# Substitutions in a nanobody against a Mucor YCII-related domain-containing protein

Target sequence: MTDKHHFMVVLHDYTDSGALDRRLSVRDKHLQGALKAESEGNLLVGGAILDNHESSKMKGSVLLLAAKSIEEIDDMIIQDPYYKAKVWEKWEVYPIKW

Starting nanobody: EVQLLESGGGLVQAGDSLRLSCAASGRSFSTYPLGWFRQAPGKEREFVAAISGNGDSTYYADSVKGRFTISRDNAKNTVYLQMNSLKPEDTAIYYCAAIRRGVDLETITASKVRYWGQGTQVTVSS

Predicted complex (target, then binder):
């Protein structure tokens, strides 16, 4: 039995001109990891943060996660293809009630 | 867990150089941004320098820019602070720090530190 809590994570992409291309280049690998995390009960909801709804340029991610601690969330993020490919630069973690 | 042990402190004269080392232990050492803080008597710990986990980005307090250089060697699990042109105002206990992953490194404060070293004394006499 695991004592997992729910967290909202807001991730911000790098802002250099190449960041979106790097995101697109590893998106399939990222989504494979997301499907695995969902099947394990660790990812509840995931989505992209956009600059706006007209251009719909992705600039970040929002995740609803189940984890034991913020340290565990940081560990999950640094293993993600988006971190490894320098897509995600920084993030905020909010404990939430779901 | 990350444990941090500083070395290289001592008594030097103004104008001298000194190199601090911080040995880290822990499996995820290379994923943490690492840095140095210092605390002079009667003052709060203040940020000195930081380096990103992969070493690509460095950050310095204005008071040390151009004089201090931070570097890291992830193969040796070590972060260094090269301190040149030392001044009496640099006298302090210097703390190695592992900064929480994912925080904004443009605005580094002690509240963002996940793990602290025990500190090493640097004394600069005139």
């Amino acid at each position: 039995m695991t004592d997992k809590h729910h967290f909202m994570v807001v991730l911000h992409d790098y802002t250099d001109s190449g960041a979106l291309d790097r995101r697109l280049s590893v998106r399939d690998k990222h989504l494979q990891g997301a499907l695995k995390a969902e099947s394990e009960g660790n990812l509840l909801v995931g989505g992209a943060i956009l600059d706006n709804h007209e251009s719909s340029k992705m600039k970040g991610s929002v995740l609803l996660l189940a984890a034991k601690s913020i340290e565990e969330i940081d560990d999950m993020i640094i293993q993600d293809p988006y971190y490894k490919a320098k897509v995600w630069e920084k993030w905020e973690v909010y404990p939430i009630k779901w | 867990e990350v444990q941090l042990l500083e070395s290289g402190g001592g008594l030097v004269q103004a104008g001298d150089s000194l190199r601090l080392s911080c040995a880290a232990s822990g499996r995820s050492f290379s994923t943490y941004p690492l840095g140095w803080f210092r605390q002079a008597p009667g003052k709060e710990r203040e940020f000195v320098a930081a380096i990103s986990g992969n070493g690509d980005s460095t950050y310095y307090a204005d008071s040390v820019k151009g004089r201090f250089t931070i570097s890291r060697d992830n193969a040796k699990n070590t972060v260094y602070l090269q301190m040149n042109s030392l001044k009496p105002e640099d006298t302090a206990i210097y703390y190695c720090a592992a900064i929480r992953r994912g925080v904004d490194l443009e605005t580094i404060t002690a509240s963002k530190v996940r793990y602290w070293g025990q500190g090493t004394q640097v004394t600069v006499s005139s």

The site on this YCII-related protein combined a helical face, bearing acidic E71, D74 and D75 beside hydrophobic I78, with a strand carrying K90 and W91 and a loop carrying K86. Numbering is sequential along each chain and follows no antibody scheme.

In the starting nanobody, CDR3 supplied salt bridges from R100 to target D74, R101 to target E71 and D75, R114 to target E71, and D104 to target K90. Its G102 formed a backbone hydrogen bond with target W91. In CDR1, T31 rested on target I78 and Y32 hydrogen-bonded to target E71, while D56 of CDR2 paired with target K86.

All structures and outcomes here were computed, and none was measured by experiment. Each candidate was built from the running best and compared with it.

## Y32F, D56E and R114K

The first candidate, combining Y32F, D56E and R114K, was strongly disfavored by the calculation, and no reliable pose emerged. Phenylalanine lacks the hydroxyl that Y32 could offer target E71. The other substitutions kept their charges but altered their reach toward target K86 and E71. Any of these conservative changes could have been responsible.

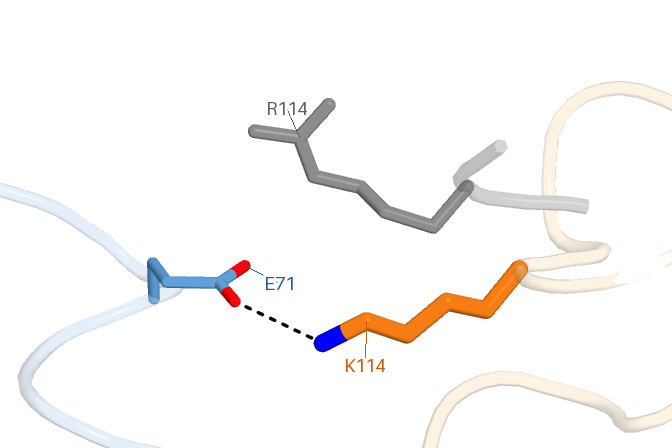
R114K is shown with target E71, the old side chain in gray, the new in orange and the target in blue. Dashes in these pictures mark polar contacts in a single prediction; the text counts only contacts that most of the models share.

## S28T, G55R and D56G

The calculation strongly disfavored S28T, G55R and D56G together, leaving the nanobody's placement uncertain. Binder S28 and G55 had made no lasting contacts. Removing the D56 carboxylate and adding a neighboring arginine may have turned attraction to target K86 into repulsion.

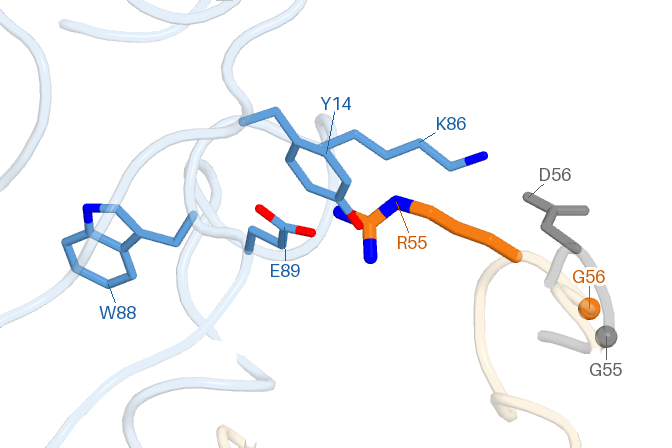
G55R and D56G are overlaid on the earlier pose near target Y14, K86, W88 and E89.

## Y32F, G102T and V103E

A candidate carrying Y32F, G102T and V103E was heavily disfavored and gave no dependable complex. Besides removing the Y32 hydroxyl, it put a branched side chain where the binder backbone met target W91, possibly crowding that hydrogen bond. V103 had only grazed target K90, and any attraction a glutamate offered there was evidently insufficient.

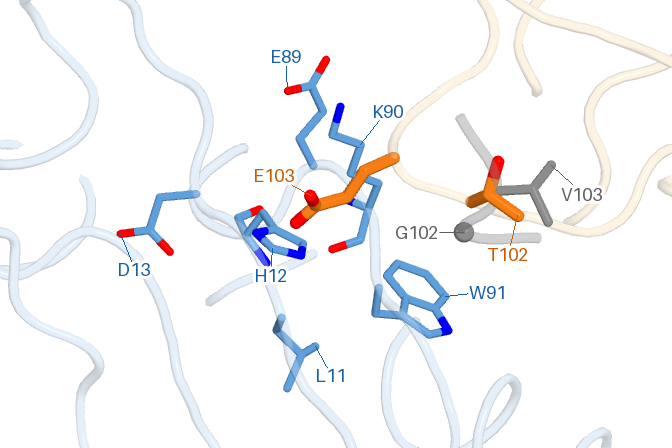
V103E and G102T are overlaid on the earlier pose near target E89, K90 and W91.

## G55F, D56G and E106R

G55F, D56G and E106R were also strongly disfavored, with no trustworthy pose. Of the replaced binder residues, only D56 had held a steady contact, its salt bridge to target K86. That loss was a plausible cause, though it was not tested alone.

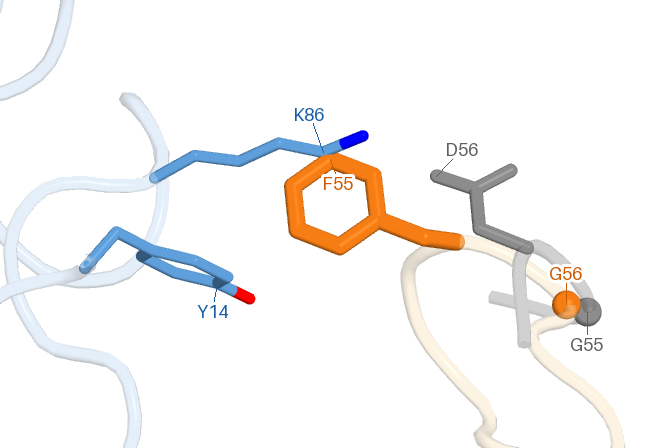
G55F and D56G are overlaid on the earlier pose near target Y14 and K86.

## F29L

The single substitution F29L was favored by the calculation and gave a new running best. Neither phenylalanine nor the smaller leucine at this CDR1 position touched the target consistently, so the contacts did not explain the gain.

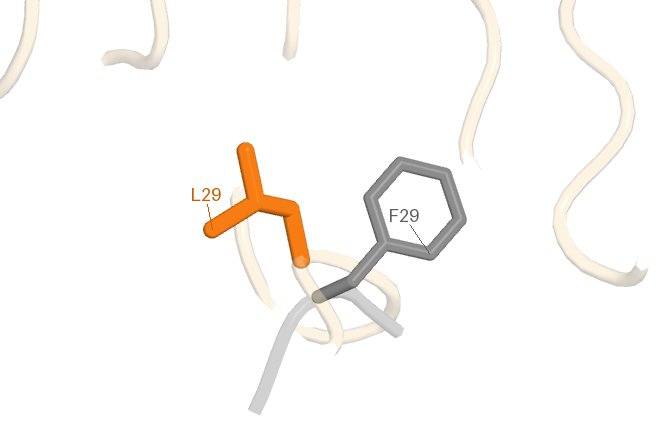
F29L is shown with no target residue near enough to draw.

## R101K

Changing the nanobody by R101K alone was strongly disfavored. The arginine had bridged target E71 and D75 while lying against I78, and with lysine the complex could not be placed confidently. Positive charge was thus insufficient, probably because lysine cannot match the spread of hydrogen bonds offered by a guanidinium group.

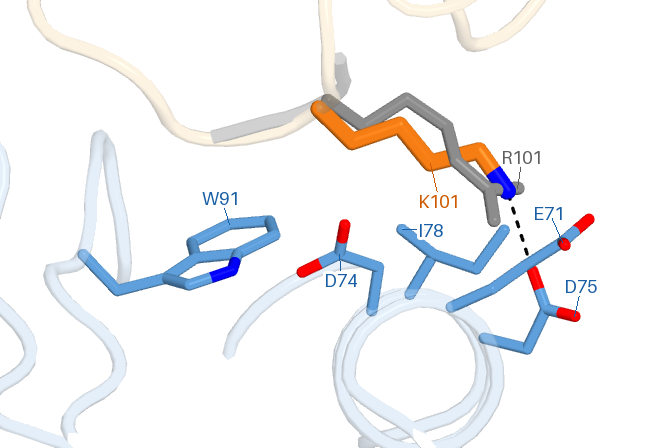
R101K is shown with target E71, D74, D75, I78 and W91.

## D56Y, R100K and V103F

The combination of D56Y, R100K and V103F was disfavored by a wide margin and yielded no reliable pose. Binder R100 had leaned on target I70 and paired with D74, whereas D56 and V103 had only brushed target K86 and K90, respectively. Either the altered cation or the added aromatic bulk could have spoiled the fit.

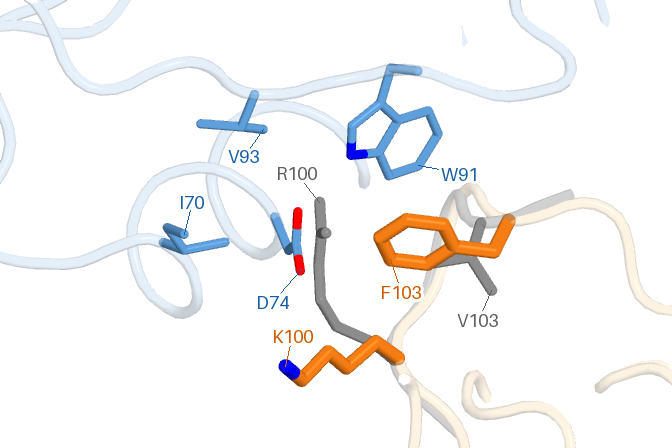
R100K and V103F are overlaid on the earlier pose near target I70, D74, W91 and V93.

## R27K, N54Q and I99A

The calculation favored R27K, N54Q and I99A, and all three were carried forward. Binder K27 kept the salt bridge to target E71 that R27 had made in the running best, and position 99 had no steady contact before or after. Where N54 had scarcely reached target K86, the longer glutamine lay against both Y83 and K86. Elsewhere, binder T31 gained contact with target Y83, and D56 packed against and hydrogen-bonded to target Y14. Glutamine's reach was a likely contributor, although this candidate did not isolate it.

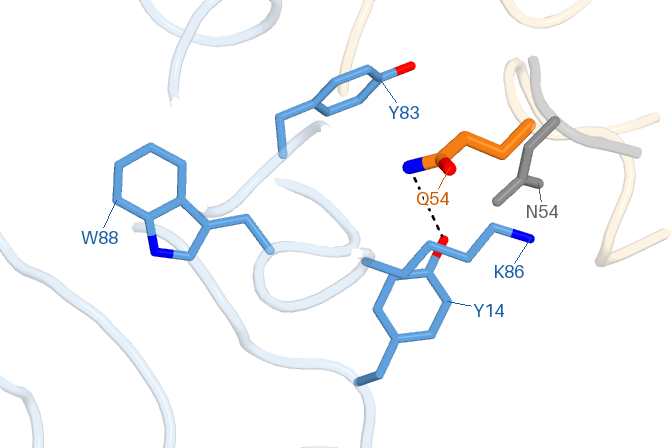
N54Q is shown with target Y14, Y83, K86 and W88, the old binder overlaid on the new pose.

## R101D

R101D was strongly disfavored, and the pose became uncertain. The binder's arginine had paired with target D75, packed against D74 and hydrogen-bonded to the E71 backbone. A short, negative side chain would be expected to forfeit those interactions and be repelled by this acidic patch.

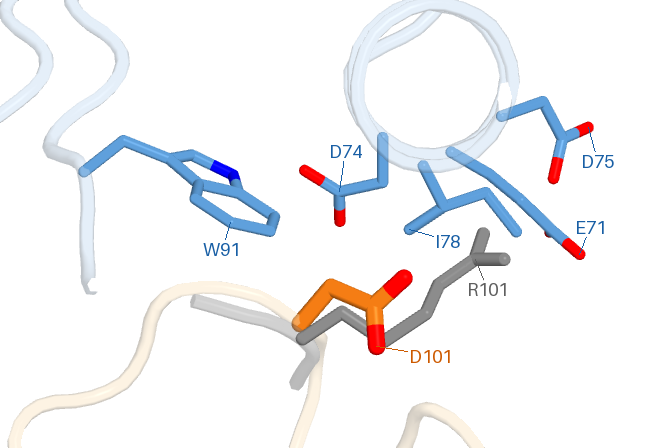
R101D is overlaid on the earlier pose near target E71, D74 and D75.

## K27D, G102M and D104S

Taken together, K27D, G102M and D104S were heavily disfavored, leaving no dependable structure. They reversed the charge facing target E71, added bulk at the backbone contact with target W91, and removed the acidic partner of target K90. Their separate costs could not be distinguished.

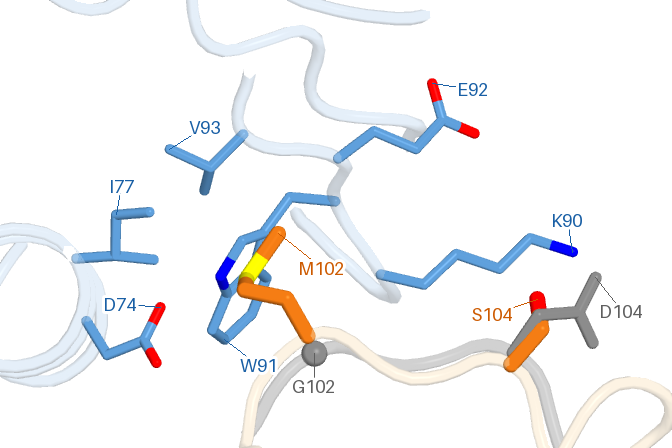
G102M and D104S are overlaid on the earlier pose near target D74, K90 and W91.

## R100K

On its own, R100K was strongly disfavored by the calculation. In the running best, R100 had only skimmed target I70. Lysine made no steady contact, and binder T31 lost its packing against target Y83. These modest changes did not fully account for so large a penalty.

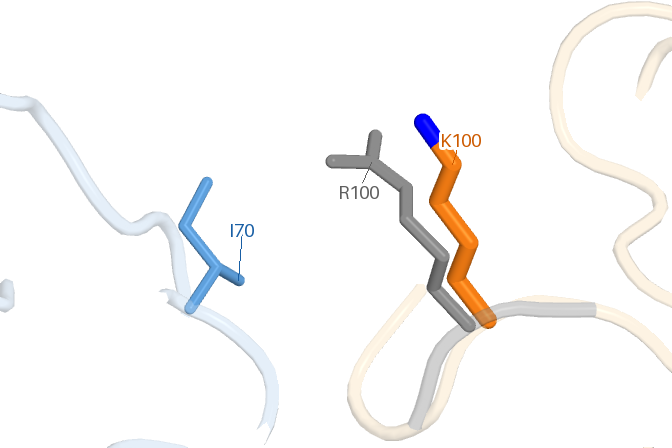
R100K is shown with target I70.

## Q54N

The reversion Q54N was disfavored, so glutamine stayed. Asparagine hydrogen-bonded to target Y14 but gave up the packing against Y83 and K86, and binder D56 lost its hold on target Y14. Since both side chains are amides, the comparison suggested that glutamine's extra methylene supplied useful reach.

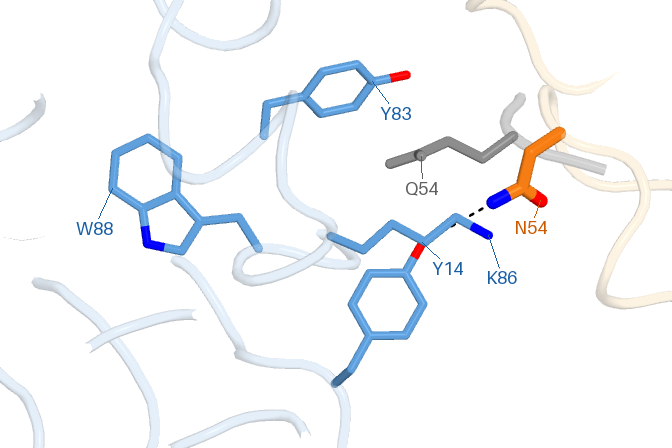
Q54N is shown with target Y14, Y83, K86 and W88.

## S28T, G53A and G55I

A candidate with S28T, G53A and G55I was favored and became the running best. None of the old residues had held a steady contact. Now I55 lay against target Y14 and K86, A53 lightly touched target Y83, and T28 remained uninvolved. Binder D56 lost its contacts with target Y14, as did T31 with target Y83. Hydrophobic packing by isoleucine may have outweighed those losses, but no substitution could be credited individually.

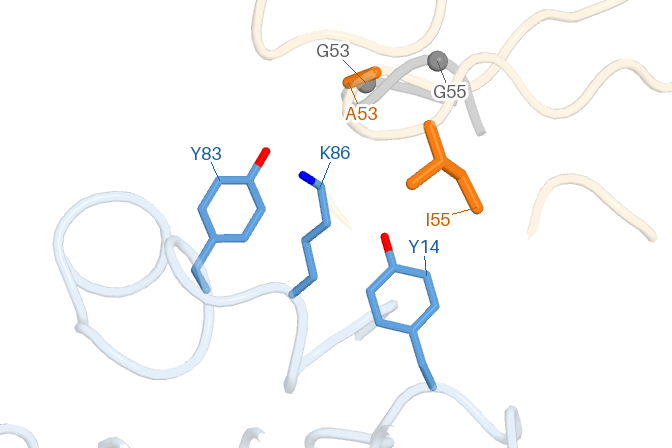
G55I and G53A are shown with target Y14, Y83 and K86.

## T31V, G102D and D104P

The calculation strongly disfavored T31V, G102D and D104P and found no convincing pose. Valine might have preserved threonine's contact with target I78. Aspartate, however, could have disturbed the backbone bond to target W91, while proline removed the charge paired with target K90 and probably constrained CDR3.

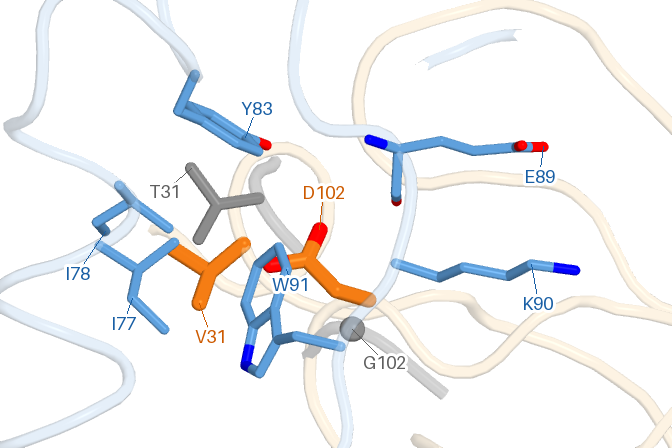
T31V and G102D are overlaid on the earlier pose near target I78, Y83, K90 and W91.

## Q54W, R101F and R114D

With Q54W, R101F and R114D, the candidate was heavily disfavored and its placement unresolved. Binder Q54 had hydrogen-bonded to target Y14 and the Y83 backbone, an arrangement tryptophan was unlikely to reproduce. The other substitutions removed the cations paired with target D75 and E71, so all three were plausible causes.

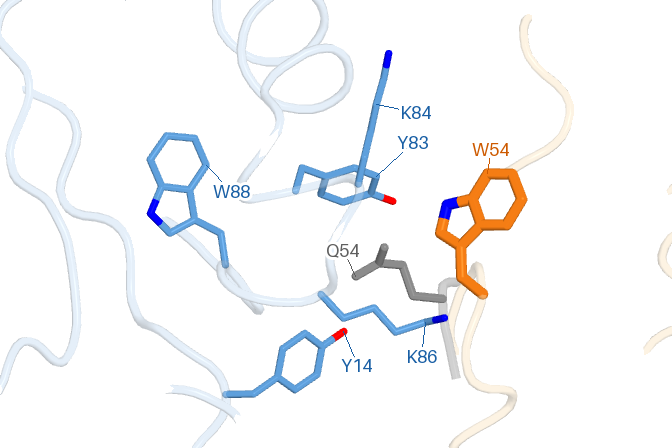
Q54W is overlaid on the earlier pose near target Y14, Y83 and K86.

## T31D

T31D was favored by the calculation and was retained. Aspartate kept the contact with target I78 and added packing and a hydrogen bond to Y83, plausibly because a carboxylate readily accepts a bond from a tyrosine hydroxyl. Binder R100 also regained its packing against target I70 and its salt bridge to D74, while R101 lost its packing against target W91.

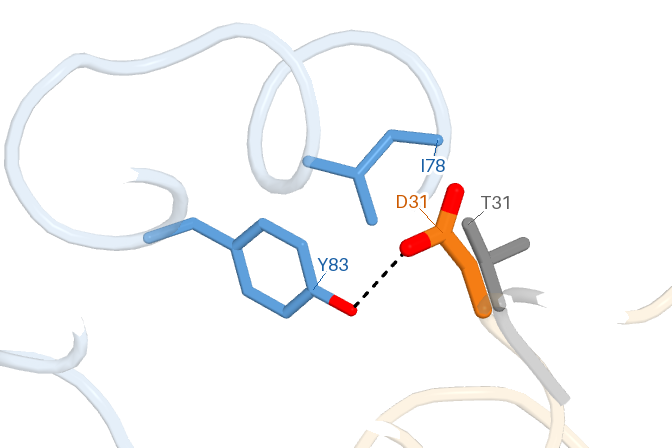
T31D is shown with target I78 and Y83.

## The resulting design and the target's preferences

The overall best was the T31D candidate: EVQLLESGGGLVQAGDSLRLSCAASGKTLSDYPLGWFRQAPGKEREFVAAISAQIDSTYYADSVKGRFTISRDNAKNTVYLQMNSLKPEDTAIYYCAAARRGVDLETITASKVRYWGQGTQVTVSS

It carried R27K, S28T, F29L, T31D, G53A, N54Q, G55I and I99A. The calculation strongly favored it over the starting nanobody and predicted its interface with confidence.

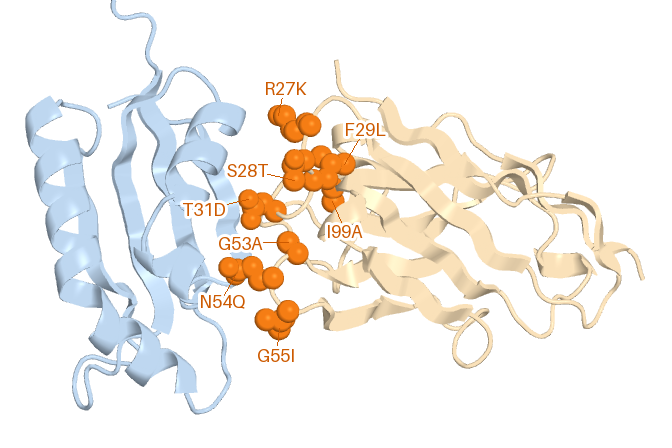
The final complex is shown with the target in pale blue, the binder in pale orange and side chains differing from the start as orange spheres.

The predictions favored a binder that met the target's acidic helix with cations: K27 and R114 at target E71, R100 at target D74, and R101 at target E71 and D75. Arginine specifically was preferred at binder positions 100 and 101, where even lysine was costly. Along the target strand, the favored designs kept G102 for its backbone bond to target W91 and acidic D104 for target K90. Around target Y14, Y83 and K86, they offered aspartate at 31, glutamine rather than asparagine at 54 and, as part of a group of substitutions, hydrophobic isoleucine at 55.

The clearest changes to avoid were lysine at binder position 100 or 101 and an acid at 101. The predictions also weighed against adding a side chain at 102, removing the acid at 104, or reversing the charge at 27 or 114, although those cautions rested on combined substitutions only.